User: What surface of the target, a SnoaL-like domain-containing protein, does this antibody Fv cover?

Target: MGRFTRAEIENAVDNYTRVVEGCSASGDWRPFADLFTEDVVYTEHHYGVFRGREAVRDWIVAVMAPFPHMRFPSGWTAYDEDNDAVVVMIKNLLDHPTDPQGEPFWFPNWTRLVYAGDGLFSSEEDIYNPNRDAPGVIAAWLQAGGRLASSEILQPNP

Starting design: VH: QVQLVQSGAEVKKPGASVKVSCKGSGYLFLVFPLHWVRQAPGQRLEWIGEIDLITAYTKYNQKFKGRVTLTVDISASTAYMELSSLRSEDTAVYYCARNSDDNALDIWGQGTLVTVSS VL: DVVMTQSPLSLPVTPGEPASISCRSSQSLVDFEGENELNWYLQKPGQSPQLLIYGASNRASGVPDRFSGSGSGTDFTLKISRVEAEDVGVYYCMQSLEPPHTFGQGTKVEIK

Predicted structure:
Amino acid sequence: MGRFTRAEIENAVDNYTRVVEGCSASGDWRPFADLFTEDVVYTEHHYGVFRGREAVRDWIVAVMAPFPHMRFPSGWTAYDEDNDAVVVMIKNLLDHPTDPQGEPFWFPNWTRLVYAGDGLFSSEEDIYNPNRDAPGVIAAWLQAGGRLASSEILQPNP
Amino acid sequence: QVQLVQSGAEVKKPGASVKVSCKGSGYLFLVFPLHWVRQAPGQRLEWIGEIDLITAYTKYNQKFKGRVTLTVDISASTAYMELSSLRSEDTAVYYCARNSDDNALDIWGQGTLVTVSS
Amino acid sequence: DVVMTQSPLSLPVTPGEPASISCRSSQSLVDFEGENELNWYLQKPGQSPQLLIYGASNRASGVPDRFSGSGSGTDFTLKISRVEAEDVGVYYCMQSLEPPHTFGQGTKVEIK
């Protein structure tokens, strides 16, 4: 058995979802990193492995800059209570840029989170195919009239 | 037709900088990552770095970190590699290459010869 | 860094005969999805490299079926079932699993 109850992990996932929704609504992604422990290990298979809360914060702010209002609605959830872990299917979703009733543009991601207590996660792995899942969706959104927000050039990794 | 077209050959002195351009056509340039690879005379191919053309996020070969900068001009569908503090061992053909949705460099530019000599 | 080692480095061949090139990595190239992140390129004389094989065993578009790739983990092989004159050049393996991405030394295939 894991260290934490199913109910505690469920509450942490609800908070994770609420914080992400807030970041999307405001366009400010700095609060996202506060979901994690100081020593978090965050694995994103397109960008790499980010170690530590502040590395996650710097990275998420930079990569969300072109899409500050991208939405991340949840689908199904699967709990691995023996390992204090949960997998959430999350859509990376861009609303139709010119037609409020148009179909959104999205690709799936399976996010595995390891809970560490006190409402915080010590690990996240975003599982999707970065080469096949994302480019076609983003291309279609751009062709439909989507516009990238102003973005900063990312600094080289130290 | 899908292609990457690079800027022309350069001759530089040690200590100078060079900026090579790479323009994509025939496909949605920004949605595929772009890699930079060089080949010194008689040597193997050597990876310099890559850039996500939408987010501008970069990864560099540590051998070149501090001397190489990868950028993109979104409006021009053009990426750039700038290498500073040039040395004679930087003499090479520099390539840009598109990373496909199968994680392979499937389209290569024609190459840009950079010659560093005094 | 992942070290890629090719053998042989020089491969003189008679047209019509098979050729085989070995590539070995210093660590497993299996990604989180179980795919081998190993690609093969051919650089013909005076040309840019061209993709032959991706994911260890998948032929790129337009590549003749005489080219095949195999292997998994750390040991990979490129085979040419019947070498043709246009197949001369330098063959490179490349790992695309983790930065810095690295190439083998190259195998020069030439007609003897």

Reply: It covers an aromatic patch around target H46, Y47, F50 and W59, and a loop and helix running from N131 to Q143. VH makes most of the contact. Numbering is sequential along each chain, not by an antibody scheme. Every structure and effect on binding here comes from computation, not experiment.

User: The first round is VH T58P, in CDR-H2, where threonine grazes target P156. Is it likely to gain or lose affinity?

Reply: It is likely to lose affinity, so the starting design remains the incumbent. No reliable pose emerges. Proline may distort the backbone between VH Y57 and K59, which both touch the target.

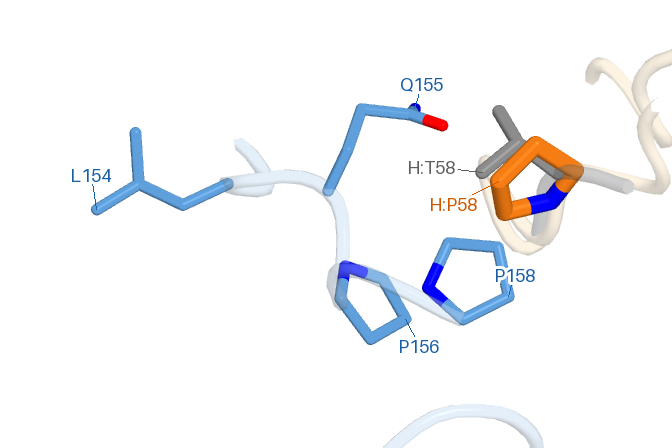
VH T58P near target L154, Q155, P156 and P158, with the old side chain gray, the new one orange and target residues blue. Here and below, any dashes link polar atoms that lie close in one sampled model; the description keeps to bonds found in a majority of the models.

User: VH V31 rests on target P135 and A139, and VL F32 on target H45. Does VH V31T + VL F32L reduce the binder's hold?

Reply: Yes, the predicted hold is greatly reduced, and the variant cannot be placed with confidence. A hydroxyl against a nonpolar helix face could hurt, as could losing a ring against histidine, but this round cannot separate them.

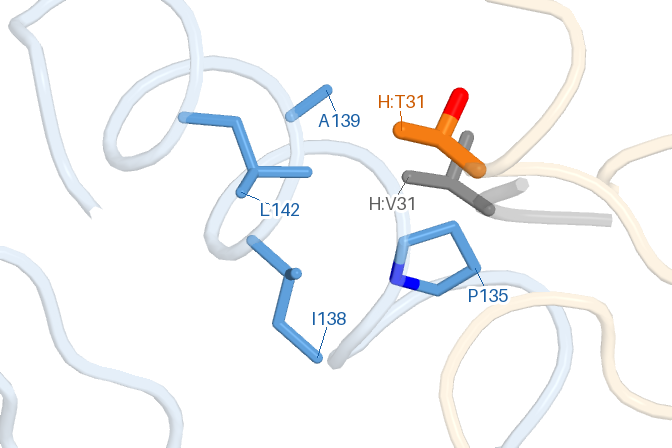
VH V31T beside target P135, I138, A139 and L142.

User: VH D101, in CDR-H3, lies against target N131. Does D101F compromise recognition?

Reply: Yes, predicted recognition is compromised. The ring lies on target P135 and G136 instead, which may be a poor exchange for a polar partner beside N131.

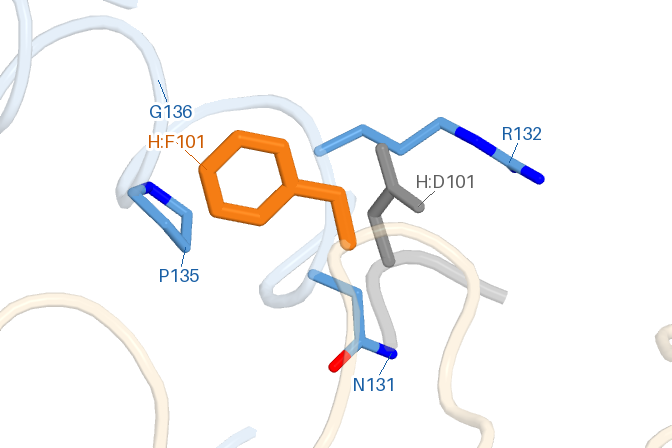
VH D101F with target N131, R132, P135 and G136.

User: VH Y57 nestles against target Y47, F50 and W59, while VH N99 brushes target N131. Describe the change in predicted affinity from VH Y57S + N99S.

Reply: Predicted affinity falls sharply, with no dependable pose. Serine is probably too small to cover the aromatic patch, though N99S may share the blame.

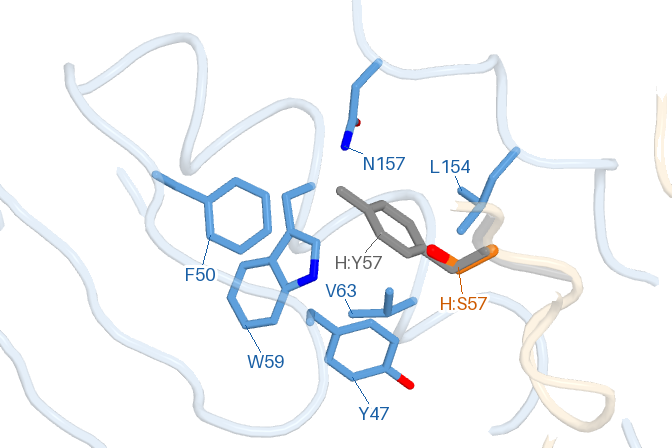
VH Y57S laid onto the earlier pose, with target Y47, F50, W59 and V63.

User: VH I54 sits among target P66, F67, I138 and L148, and VL F32 meets target H45. Briefly, how does VH I54F + VL F32N change binding?

Reply: It severely erodes predicted binding, leaving the pose uncertain. Phenylalanine may crowd the hydrophobic recess that isoleucine fits, and asparagine gives up an aromatic contact. Either or both could be responsible.

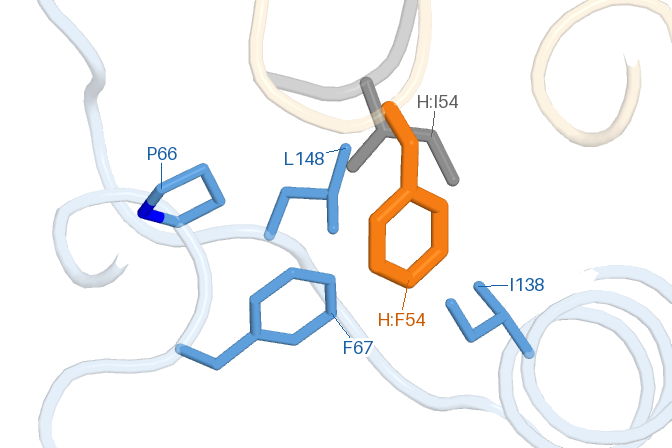
VH I54F laid onto the earlier pose, among target P66, F67, I138 and L148.

User: VH V31A alone changes the CDR-H1 valine on target P135 and A139. How does its affinity compare with the incumbent's?

Reply: It is predicted to fall far short, and no convincing pose appears. Valine's branching methyl groups probably fill space against the helix that alanine cannot reach. A need for nonpolar bulk would also fit the earlier variant containing threonine.

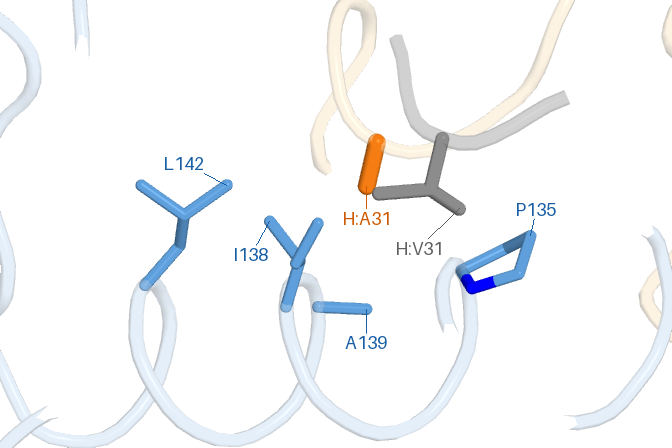
VH V31A beside target P135, I138, A139 and L142.

User: VH D52 hydrogen-bonds to target H46 and Y47, and VH D101 touches target N131. Is VH D52Q + D101S likely to gain or lose affinity?

Reply: It is likely to lose affinity. VH Q52 hydrogen-bonds to target Y47 and N131, while VH S101 only skims target N131 and R132. The pose shifts: VH F32 meets target P135, VH P33 meets target N131, and VH E50 bonds to target H46. Meanwhile, VH K59 loses its bond to the target H46 backbone, and VL F32 leaves target H45. The new contacts apparently fail to repay those lost, though neither edit is isolated.

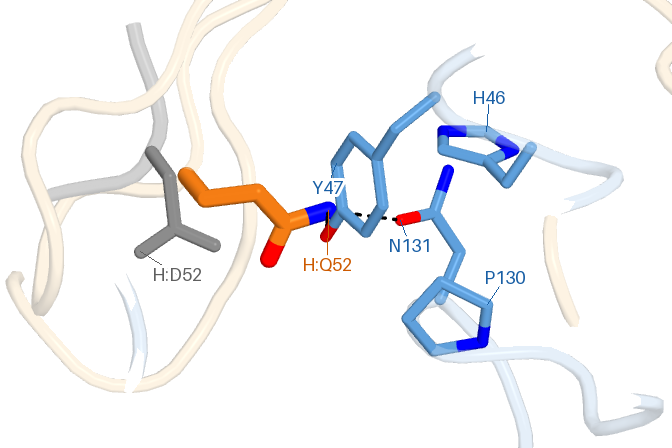
VH D52Q with target H46, Y47, P130 and N131.

User: VH Y57P replaces the tyrosine on target Y47, F50 and W59. Does it reduce the hold?

Reply: Yes, the modelled hold is much weaker, with no trustworthy pose. Proline removes the aromatic ring and constrains the backbone, so both packing and CDR-H2 shape may suffer.

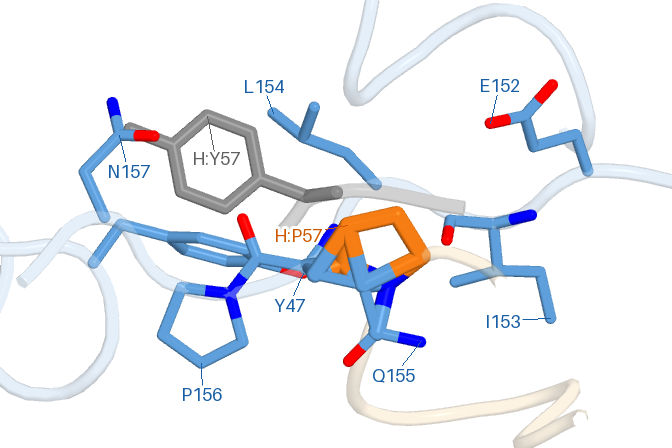
VH Y57P with target Y47 and the stretch from E152 to N157.

User: VL L97, in CDR-L3, has no consistent contact with the target. Does L97V compromise recognition?

Reply: No, predicted recognition improves, and this variant becomes the incumbent. Valine makes no lasting contact either, so the contacts do not explain the gain.

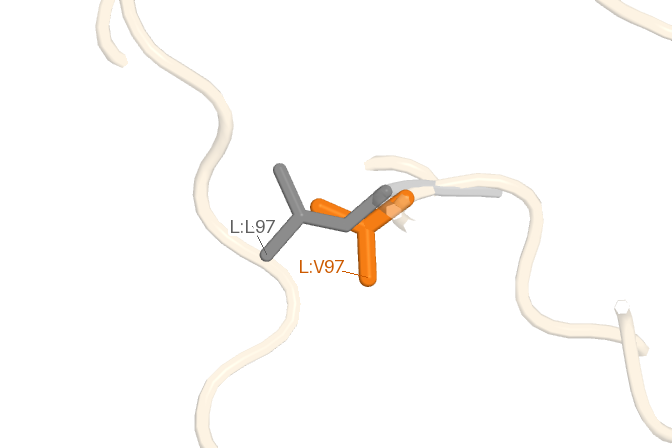
VL L97V, with no target residue close enough to draw.

User: On that new incumbent, describe the change in predicted affinity from VL F32N, at the CDR-L1 ring touching target H45.

Reply: Predicted affinity falls steeply, and the pose is unresolved. A small amide probably cannot replace a broad ring against histidine. Since this edit is damaging alone, its earlier pairing with VH I54F says little about I54F itself.

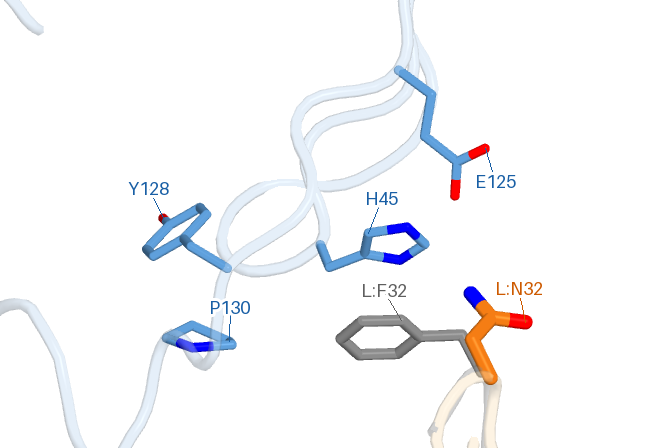
VL F32N laid onto the earlier pose, with target H45, E125, Y128 and P130.

User: In this incumbent, VH D101 only brushes target N131 and R132. How does D101F change binding now?

Reply: It erodes predicted binding again, with the ring back on target P135 and G136. Even in light contact, aspartate may suit the neighborhood of positively charged R132 better than a hydrophobic ring does.

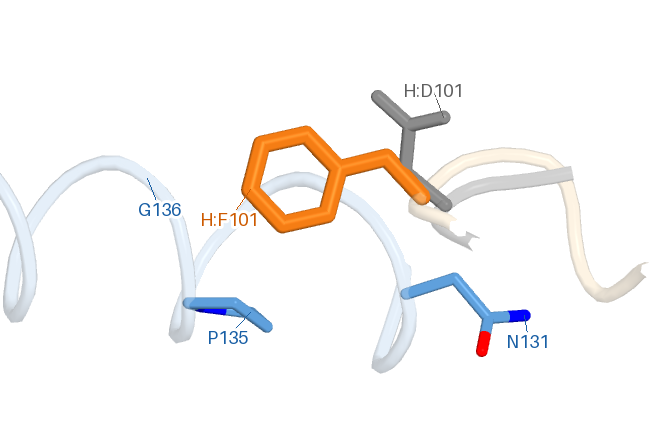
VH D101F with target N131, P135 and G136.

User: Neither VH F32, in CDR-H1, nor VH D102, in CDR-H3, touches the target consistently. How does VH F32E + D102E compare with the incumbent in affinity?

Reply: It is predicted to outperform the incumbent and replaces it, keeping VL L97V. VH E102 forms a salt bridge with target R132, VH E32 grazes target P135, and VL F32 gains contact with target P130. Glutamate's extra methylene plausibly brings the charge at VH 102 within reach of the arginine, but the gain belongs to the pair.

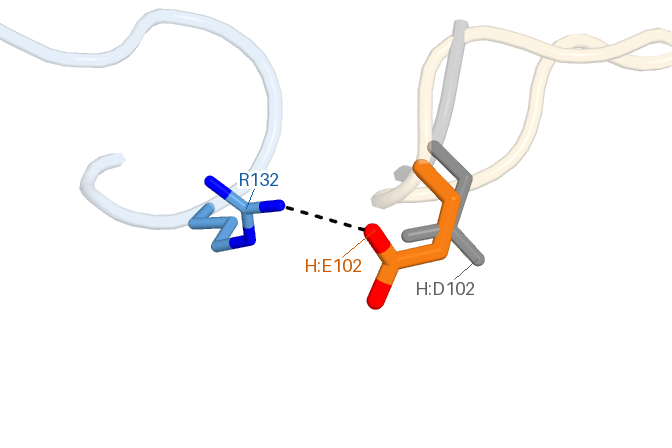
VH D102E with target R132.

User: VH Y57 now lies against target V63 as well as Y47, F50 and W59. Is Y57V likely to gain or lose affinity?

Reply: It is likely to lose a great deal, and no reliable pose is found. Hydrophobicity alone seems insufficient: valine, like serine and proline, lacks a large flat ring to span this patch.

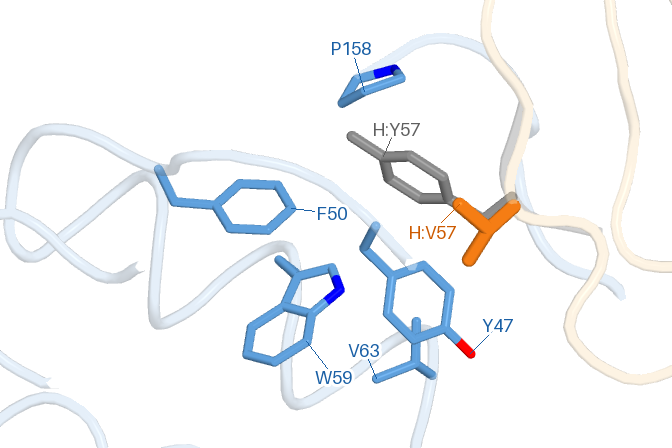
VH Y57V laid onto the earlier pose, with target Y47, F50, W59 and V63.

User: VH E32 skims target P135, and VH T55 rests on target V63. Does VH E32F + T55I reduce the hold?

Reply: Yes, the expected hold is far weaker, with no clear pose. Restoring phenylalanine may undo part of the earlier gain, or isoleucine may be too bulky or nonpolar for threonine's place. Their effects cannot be told apart here.

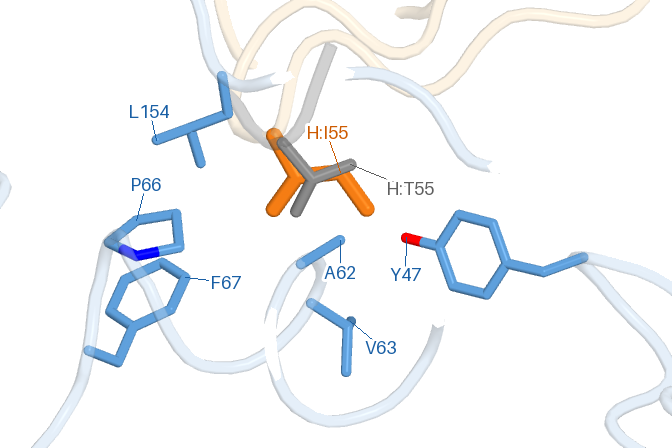
VH T55I with target Y47, A62, V63, P66 and F67.

User: VH T55Y alone changes that threonine on target V63. Does it compromise recognition?

Reply: Yes, predicted recognition is badly compromised, and the binder's placement is uncertain. Threonine, which hydrogen-bonds to target Y47 in the starting design, probably occupies a tight space. That would fit the variant containing isoleucine too.

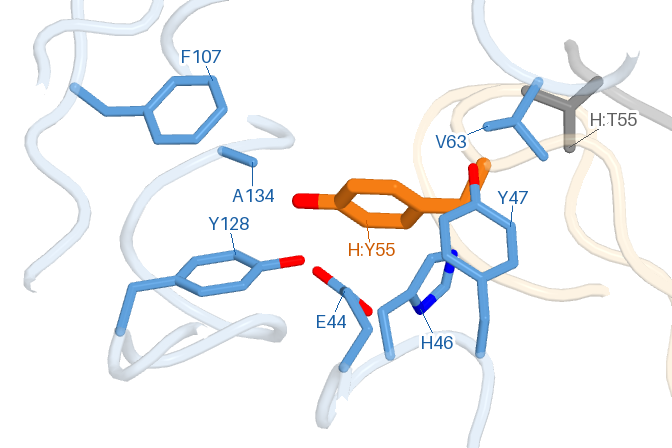
VH T55Y laid onto the earlier pose, with target residues including H46, Y47 and V63.

User: Describe the change in predicted affinity from VH E32D, where glutamate lightly touches target P135.

Reply: Predicted affinity holds about steady, and the incumbent stays. Aspartate grazes the same proline, suggesting that the acid's length matters little at this marginal contact.

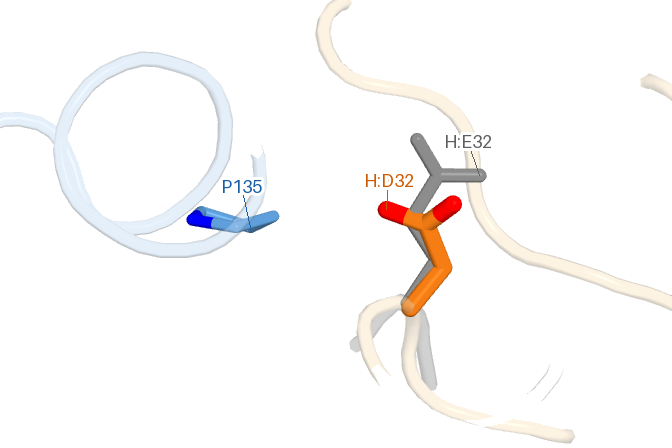
VH E32D beside target P135.

User: VH P33 brushes target H46, and VH A56 brushes target L154 and P156. How does VH P33F + A56W change binding?

Reply: It heavily erodes predicted binding. VH F33 presses against target H46, and VH W56 against target E152, I153 and L154. However, VH I54 loses target P66, while VH Y57 trades target F50 and W59 for P156. One or both large rings may pull CDR-H2 away from more valuable contacts.

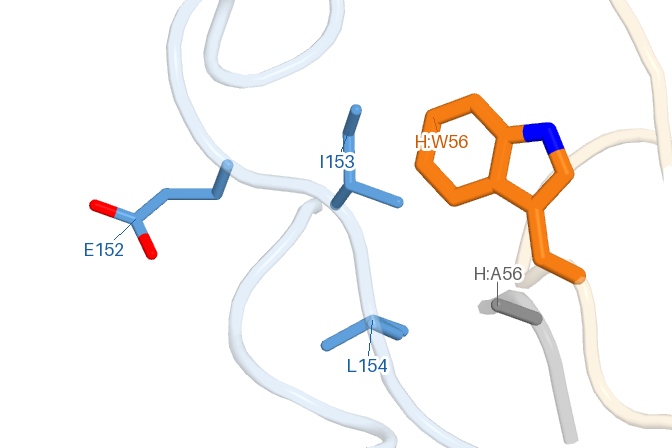
VH A56W with target E152, I153 and L154.

User: Which design is best overall?

Reply: The incumbent carrying VL L97V and VH F32E + D102E. It is predicted to bind far better than the start, with moderate confidence in its modelled interface.

Final design: VH: QVQLVQSGAEVKKPGASVKVSCKGSGYLFLVEPLHWVRQAPGQRLEWIGEIDLITAYTKYNQKFKGRVTLTVDISASTAYMELSSLRSEDTAVYYCARNSDENALDIWGQGTLVTVSS VL: DVVMTQSPLSLPVTPGEPASISCRSSQSLVDFEGENELNWYLQKPGQSPQLLIYGASNRASGVPDRFSGSGSGTDFTLKISRVEAEDVGVYYCMQSVEPPHTFGQGTKVEIK

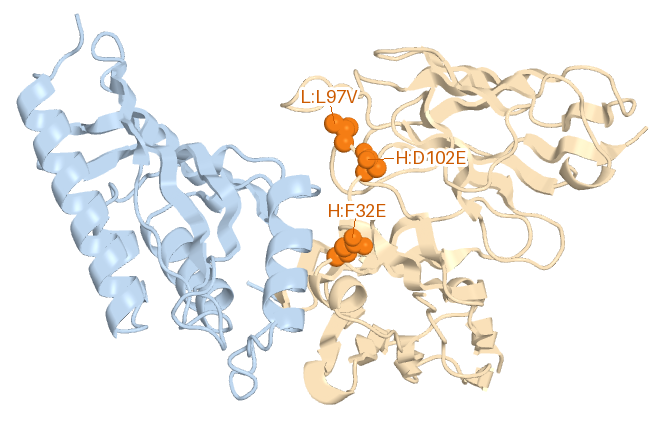
The whole final complex, with the target pale blue, the binder pale orange and side chains that differ from the start as orange spheres.

User: What does this target want from a binder?

Reply: The predictions favor a closely fitted CDR-H2, with aromatic VH Y57 across target Y47, F50, W59 and V63, and small VH T55 beside target V63. They also support keeping aliphatic VH I54 on target P66, F67 and L148, and the hydrogen bonds of VH D52 and K59 around target H46, though none of these three is edited alone.

On either side, they favor nonpolar VH V31 against the target helix at P135, I138 and A139, and aromatic VL F32 on target H45 and P130. Polar partners suit the stretch around target N131, which VH N99 and N103 contact, while acidic VH E102 reaches target R132. VH Y27 on target L142 and Q143, and VL E33 on target N129, complete the modelled interface but are untested. Either acid serves at VH 32, and valine is favored at VL 97 for no evident reason.

The predictions argue against proline at VH 57 or 58, smaller side chains at VH 31, VH 57 or VL 32, and large rings at VH 55 or 101. Added bulk that gains peripheral contacts at the expense of the aromatic patch is also disfavored.